Shaping an antibody against a Ruminococcus SH3 domain-containing protein

We began with an antibody Fv lying across strands and loops of an SH3 domain-containing protein from Ruminococcus. The structures and outcomes that follow were all predicted by a model, and none was checked at the bench.

Target: MKYPDSIPFLVKSDTSYLNLRYGPSKKYDVIEKIPDGKTINGYGERTDGDGNIWVYVKYNDKSGWVMKELLSGTE

Starting design: VH: EVQLVESGGGLVQPGGSLRLSCAASGFTLDLYLMHWVRQAPGKGLEWVASIMVFVDVPSYADSVKGRFTISADTSKNTAYLQMNSLRAEDTAVYYCARTDFEESPEQPPIDYWGQGTLVTVSS VL: DIQMTQSPSSLSASVGDRVTITCRASQSVNNLLAWYQQKPGKAPKLLIYSASTLQSGVPSRFSGSRSGTDFTLTISSLQPEDFATYYCQQNYSTSLTFGQGTKVEIK

The two are predicted to dock like this:
């Protein structure tokens, strides 16, 4: 689904980074690794066939998909 | 069979507007990154705009920002390029193209191009 | 924007020759580079993606390689149907960019 407005998220991962992928599932290659602790804007989300939720984001000059479970709200 | 069919090109005066359409068949747009790429006569390829259809997120080349708008209508399986404030340097064949995430998951390329529609901007 | 510089701009070769076209990126694009073939009056056709992966249905005489920011398209034995213009394109950045093209003419 498209978000009405972009949502800021905090990157919170187990491995010090979050994979930015070409598409909304683990089968897609990693474009770039986003460091833990970064704030990024999400624009919408999609659930894959395994039930994982992926958020479309922009990071630097790239766009792609990250796992929502590794993001948290910034409040 | 995958098809991308562009339409809406033609002759227009500088400062005018045109709306290009890219009707897709053989796949549904909603999971695709859709592109417009242009080629001026005798010149190379120039990216114009892209849209991540599912989340309605566009991106534009600097040369067209503020003048062109890419959009998609999933109910019609059609992408659009609204071109305003046209200039002579916008004269080109405009190709619609797609990035296929369904069959090329690793590093998806632009895998299919339409045949193009000619836009001529001339006094 | 990431600038893609192709060389040569054009070349002439005989059927059976080995042809090499190079493309240099102005910064790292990892292996996120594609090669397209375009014949006069036709849309571009994907040959190679991810620097070296051959698209389905493309003859095996086409190959691609990478050394840092330098990328090479090779046609191992030029055929009459390979007479076309070739473009490289990076898809590392959201702002896609193409090389200026290389016209291959059969002598």

Numbering runs sequentially along each chain, rather than by an antibody scheme. Antibody residues are called heavy or light; all others belong to the target.

In CDR-H2, heavy Met52, Phe54, Val55 and Val57 covered a patch including Tyr43, Tyr56, Trp65 and Arg46, while heavy Asp56 paired with Lys2. CDR-H3 lay along Tyr22, Tyr28 and Asp29, and CDR-L3 reached the turn from Asp61 to Ser63. This was our first baseline, the best design so far, against which each round was judged.

1. Given heavy P105E with light N91H and Y92S, the variant was expected to fall far short of the baseline. Light Tyr92 had rested against Lys62, while the other two positions only brushed the target. The variant found no reliable pose, so its contacts could tell us nothing.

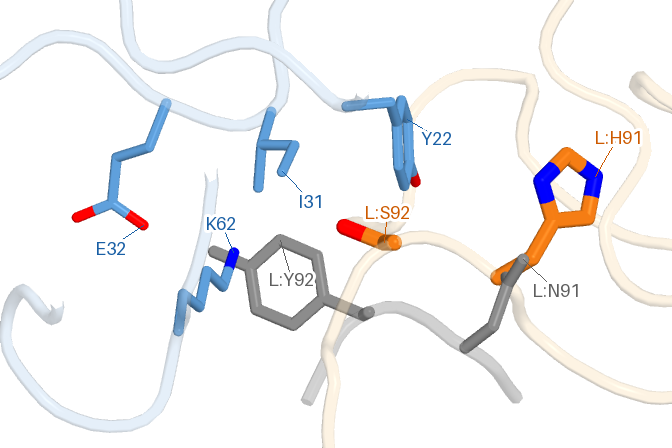
Light Y92S and N91H near target Tyr22, Ile31, Glu32 and Lys62, with old side chains in gray, new ones in orange and target residues in blue. Dashes in these pictures mark polar contacts in a single prediction; the discussion ignores those that don't recur across predictions.

2. For heavy D56N and S59T with light L32S, the predicted effect was strongly unfavorable. Heavy Asn56 still touched Lys2 but lacked the charge for a salt bridge, and light Ser32 gave up leucine's contact with Tyr22. Either loss could have mattered.

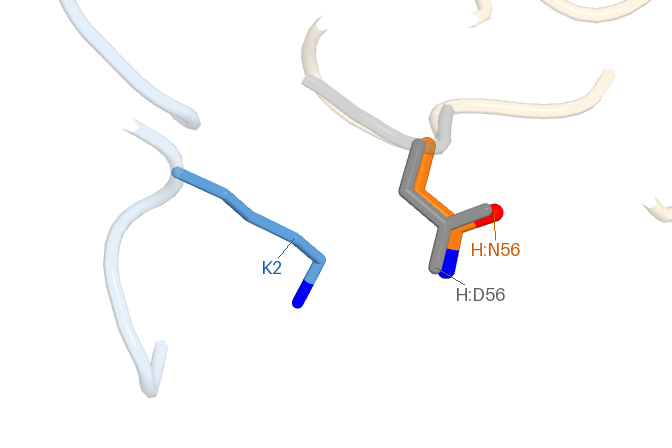
Heavy D56N beside target Lys2.

3. The modelled outcome of heavy M52W and F54E with light L32W was a large loss. Heavy Glu54 formed a salt bridge with Arg46 but let go of Met1, and heavy Trp52 traded Tyr56 for Pro24. Light Trp32 spread onto Tyr28 and Asp29. Apparently the new contacts could not replace the original nonpolar fit.

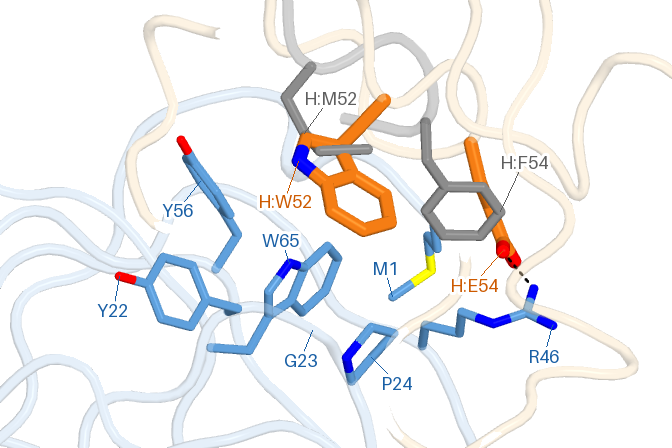
Heavy F54E and M52W among target Met1, Pro24, Arg46, Tyr56 and Trp65.

4. Adding heavy M52I and Q107Y with light Y92E was predicted to make binding much weaker. The original residues had leaned on Tyr56 and Trp65, on Tyr22 and Asp29, and on Lys62, respectively. With all of them replaced, no dependable pose emerged, and the cause stayed open.

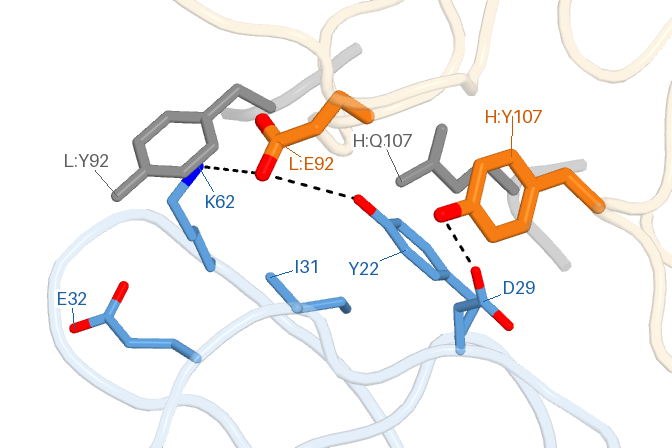
Light Y92E and heavy Q107Y near target Tyr22, Asp29 and Lys62.

5. When heavy F54Q and P105M entered with light Y92D, computed binding was greatly weakened. Light Asp92 paired with Lys62, but heavy Gln54 lost Arg46, and heavy Gln107 and Pro108 left Tyr22. Heavy Glu103 also approached the like-charged Asp48. Again, a new salt bridge seemed poor compensation for lost packing.

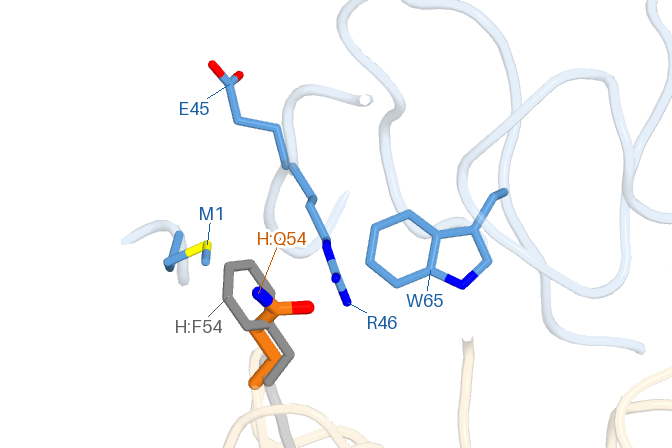
Heavy F54Q near target Met1, Arg46 and Trp65.

6. Given heavy L29S and P105E with light Y92S, the variant was expected to surpass the baseline by far, and it became the new one. None of the new side chains made firm contact. However, heavy Asp30 gained a salt bridge with Arg46, and heavy Leu31 reached Pro24 and Trp65. Round 1 had shared two of these changes, with light N91H in place of heavy L29S, so perhaps the serine let CDR-H1 settle differently.

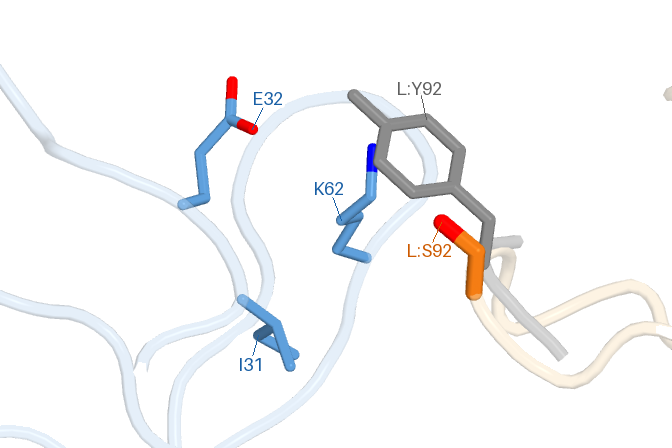
Light Y92S near target Ile31, Glu32 and Lys62.

7. Heavy F54D and E105M with light S93H had an unfavorable predicted effect. Heavy Asp54 paired with Arg46 but abandoned Met1, as glutamate had. Light His93 leaned on Lys62 instead of bonding to the Asp61 backbone, and CDR-H3 lost hydrogen bonds to Lys27 and Asp29, so the cost may have been shared.

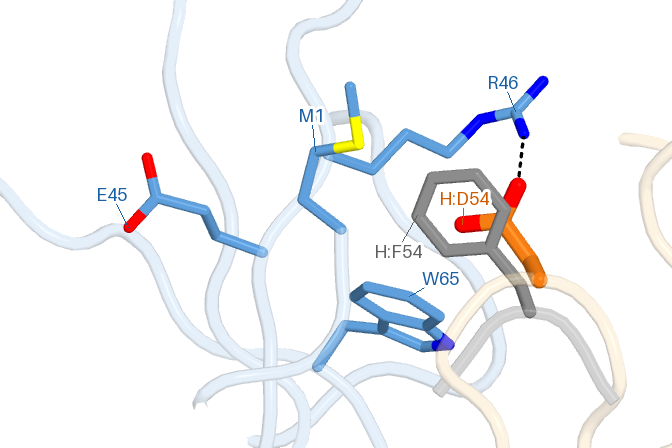
Heavy F54D near target Met1, Arg46 and Trp65.

8. The computed outcome of heavy L31V and F101M with light S92R was essentially no change, and the baseline stayed. Heavy Val31 no longer reached Pro24, and heavy Met101 kept Tyr22 but lost Gly23 and Tyr28. Light Arg92, though close to the positive Lys62, bonded to Glu32 and the Ile31 backbone. Gains and losses plausibly cancelled.

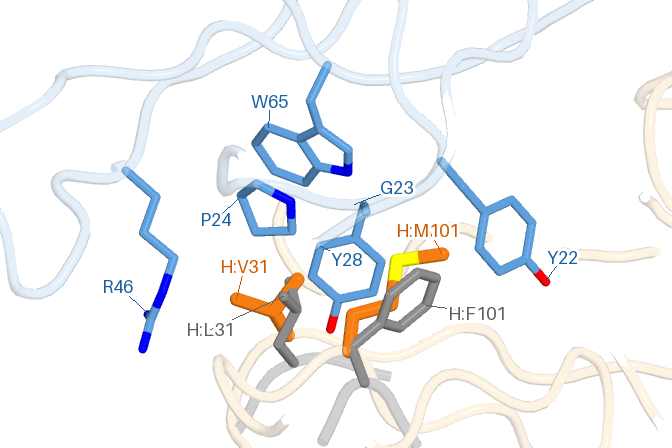
Heavy F101M and L31V among target Tyr22, Pro24, Tyr28, Arg46 and Trp65.

9. Adding heavy D30L, P58L and P108L was expected to weaken binding sharply. The first removed the salt bridge to Arg46. The others lost backbone hydrogen bonds to Lys58 and Tyr22, along with packing on Tyr22 and Tyr28. Proline's rigidity may have held those stretches in position.

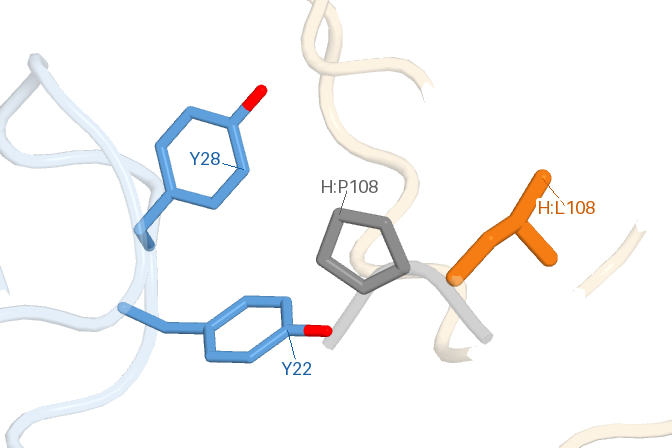
Heavy P108L beside target Tyr22 and Tyr28.

10. When heavy L33Y came in with light N91H and S95P, predicted binding improved, and all three were carried forward. Heavy Tyr33 hydrogen-bonded to Tyr56, where leucine had made no lasting contact. Light His91 kept asparagine's hydrogen bond to Tyr22 and added ring packing, while light Pro95 stayed off the target. Those additions may have outweighed losses such as the Lys2 salt bridge. Histidine had also featured in round 1, so its surroundings probably mattered.

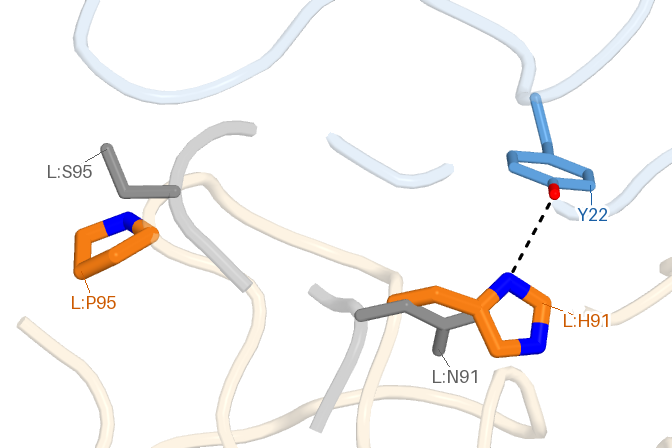
Light N91H and S95P with target Tyr22.

11. Given heavy L31V and F54G with light L32M, the variant was predicted to fall well below the new baseline. Glycine removed the ring that had covered Met1, Arg46 and Trp65, heavy Val31 lost Pro24, and light Met32 lost Tyr22. Since heavy L31V had appeared in a neutral round, the other changes were likelier causes.

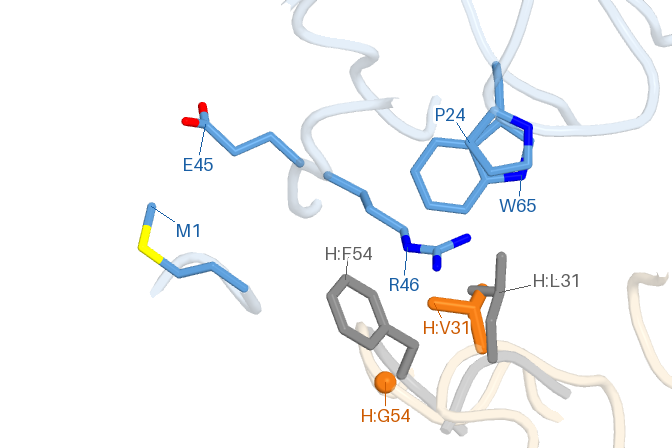
Heavy L31V and F54G among target Met1, Pro24, Arg46 and Trp65.

12. For heavy V55F and S59Q with light N31K, the modelled effect was very unfavorable. Heavy Phe55 extended to Lys2 and Trp65, but neighboring heavy Phe54 lost Met1, Arg46 and Trp65, which suggested crowding. The other changes gave up hydrogen bonds to Lys58 and Asp29.

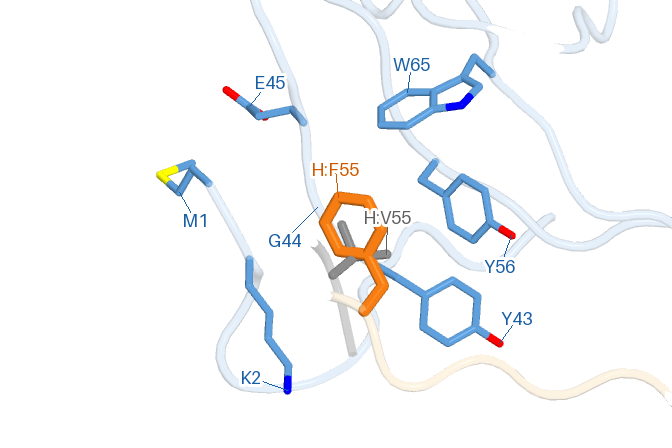
Heavy V55F among target Lys2, Tyr43, Gly44, Tyr56 and Trp65.

13. The predicted outcome of heavy D30Y, D56E and F101S was a steep loss. Heavy Tyr30 could not preserve the Arg46 salt bridge, and heavy Ser101 kept only Tyr22, leaving Gly23 and Tyr28. Heavy Glu56 touched Lys2 as before, so the other two looked more responsible.

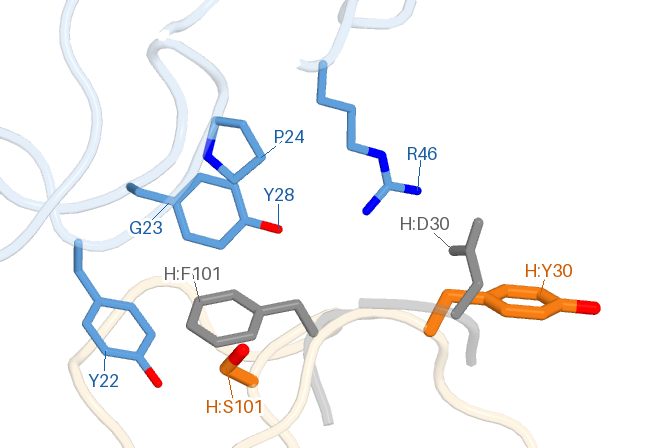
Heavy F101S and D30Y near target Tyr22, Gly23, Tyr28 and Arg46.

14. Adding heavy V55A, D56P and E105L was computed to make binding far weaker. The pose shifted. Heavy Ala55 kept Tyr56 but lost Tyr43 and Gly44, heavy Pro56 moved from Lys2 to Tyr43, and heavy Leu105 lost the backbone bond to Lys27. A smaller side chain beside a new proline may have reshaped CDR-H2.

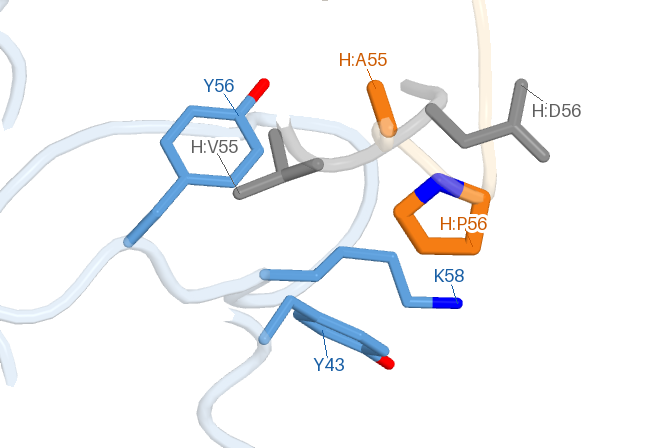
Heavy V55A and D56P near target Tyr43, Tyr56 and Lys58, with the old binder laid onto the new pose.

15. When heavy Y33W, E102Q and Q107W were introduced, modelled binding weakened greatly. Heavy Trp33 lost the hydrogen bond to Tyr56, and heavy Trp107 lay against Tyr22 and Tyr28 but gave up glutamine's bonds to Asp29. The backbone bond at heavy position 102 moved from Lys27 to Tyr28. Bulk seemed a poor substitute for well-placed polar groups.

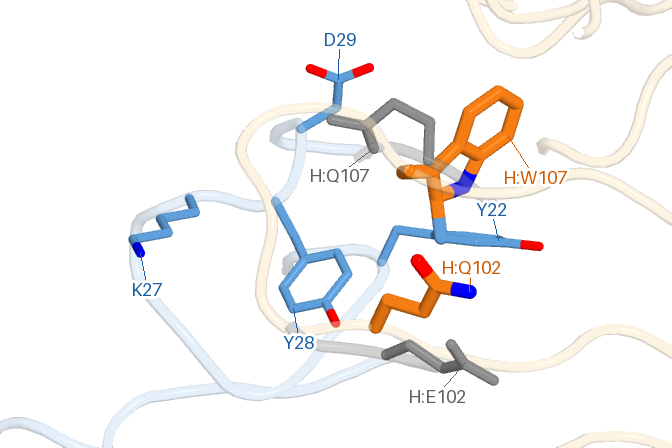
Heavy Q107W and E102Q along target Tyr22, Lys27, Tyr28 and Asp29.

16. Given heavy M52I and Q107E with light H91G, the variant was expected to trail the baseline by a wide margin. Heavy Glu107 set a negative charge against Asp29, where glutamine had donated hydrogen bonds, and light Gly91 lost Tyr22. Heavy Ile52 added Trp65 and the Lys2 salt bridge returned, but apparently neither made up for that.

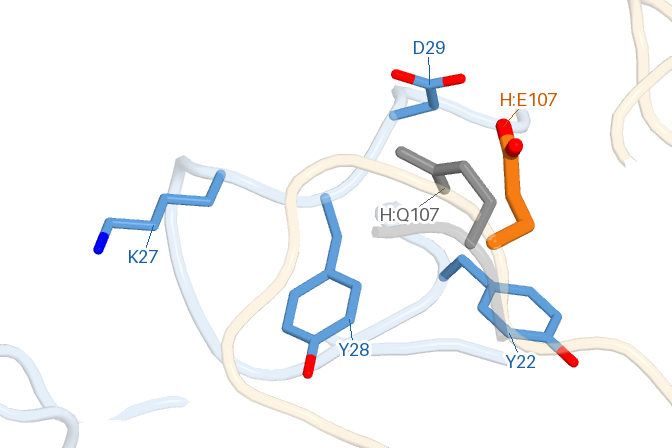
Heavy Q107E near target Tyr22, Tyr28 and Asp29.

17. Heavy L31P, T99L and E106N had a strongly unfavorable predicted effect. Heavy Pro31 lost Pro24, Arg46 and Trp65, and the adjacent heavy Asp30 lost its salt bridge, perhaps because proline distorted the loop. Heavy Leu99 gained packing on Tyr22, while heavy Asn106 only grazed the target.

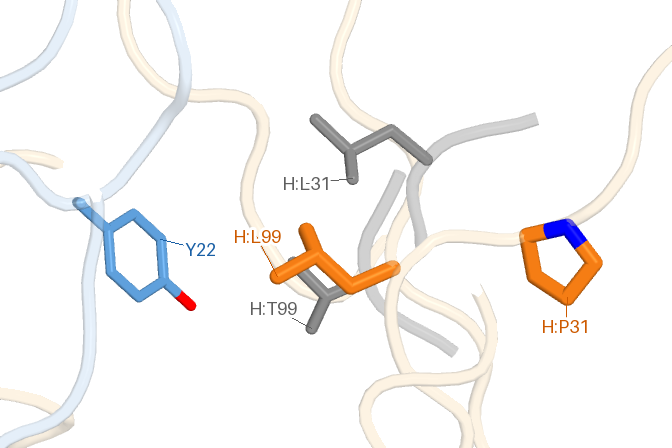
Heavy L31P and T99L near target Tyr22, with the old binder laid onto the new pose.

The best design was therefore the one from round 10, carrying heavy L29S, L33Y and P105E with light N91H, Y92S and S95P. It was predicted to bind far better than the start, in a confidently modelled pose.

Final design: VH: EVQLVESGGGLVQPGGSLRLSCAASGFTSDLYYMHWVRQAPGKGLEWVASIMVFVDVPSYADSVKGRFTISADTSKNTAYLQMNSLRAEDTAVYYCARTDFEESEEQPPIDYWGQGTLVTVSS VL: DIQMTQSPSSLSASVGDRVTITCRASQSVNNLLAWYQQKPGKAPKLLIYSASTLQSGVPSRFSGSRSGTDFTLTISSLQPEDFATYYCQQHSSTPLTFGQGTKVEIK

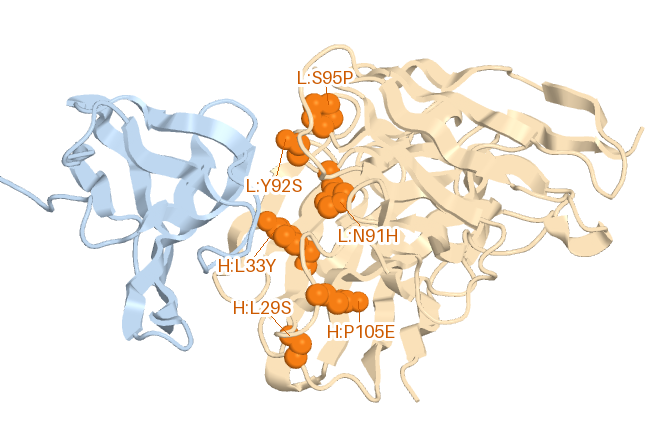
The whole final complex, with the target in pale blue, the binder in pale orange and side chains that differ from the start as orange spheres.

So what did this target want? Changes always came in groups, so these preferences are inferences. Around Arg46 and Trp65, the predictions favored an acid at heavy 30, a branched nonpolar side chain at heavy 31 and phenylalanine at heavy 54. Around Tyr56 and Lys58, they favored tyrosine's hydroxyl at heavy 33, valines at heavy 55 and 57, and proline and serine at heavy 58 and 59. Along Tyr22 to Asp29, they favored a large nonpolar residue at heavy 101, neutral glutamine at heavy 107, proline at heavy 108, leucine at light 32 and, in the final setting, histidine at light 91. Light Thr94 held the Asp61 backbone.

The predictions argued against trading heavy Phe54 for a salt bridge, enlarging or shrinking heavy Val55, putting proline at heavy 31, and placing an acid opposite Asp29.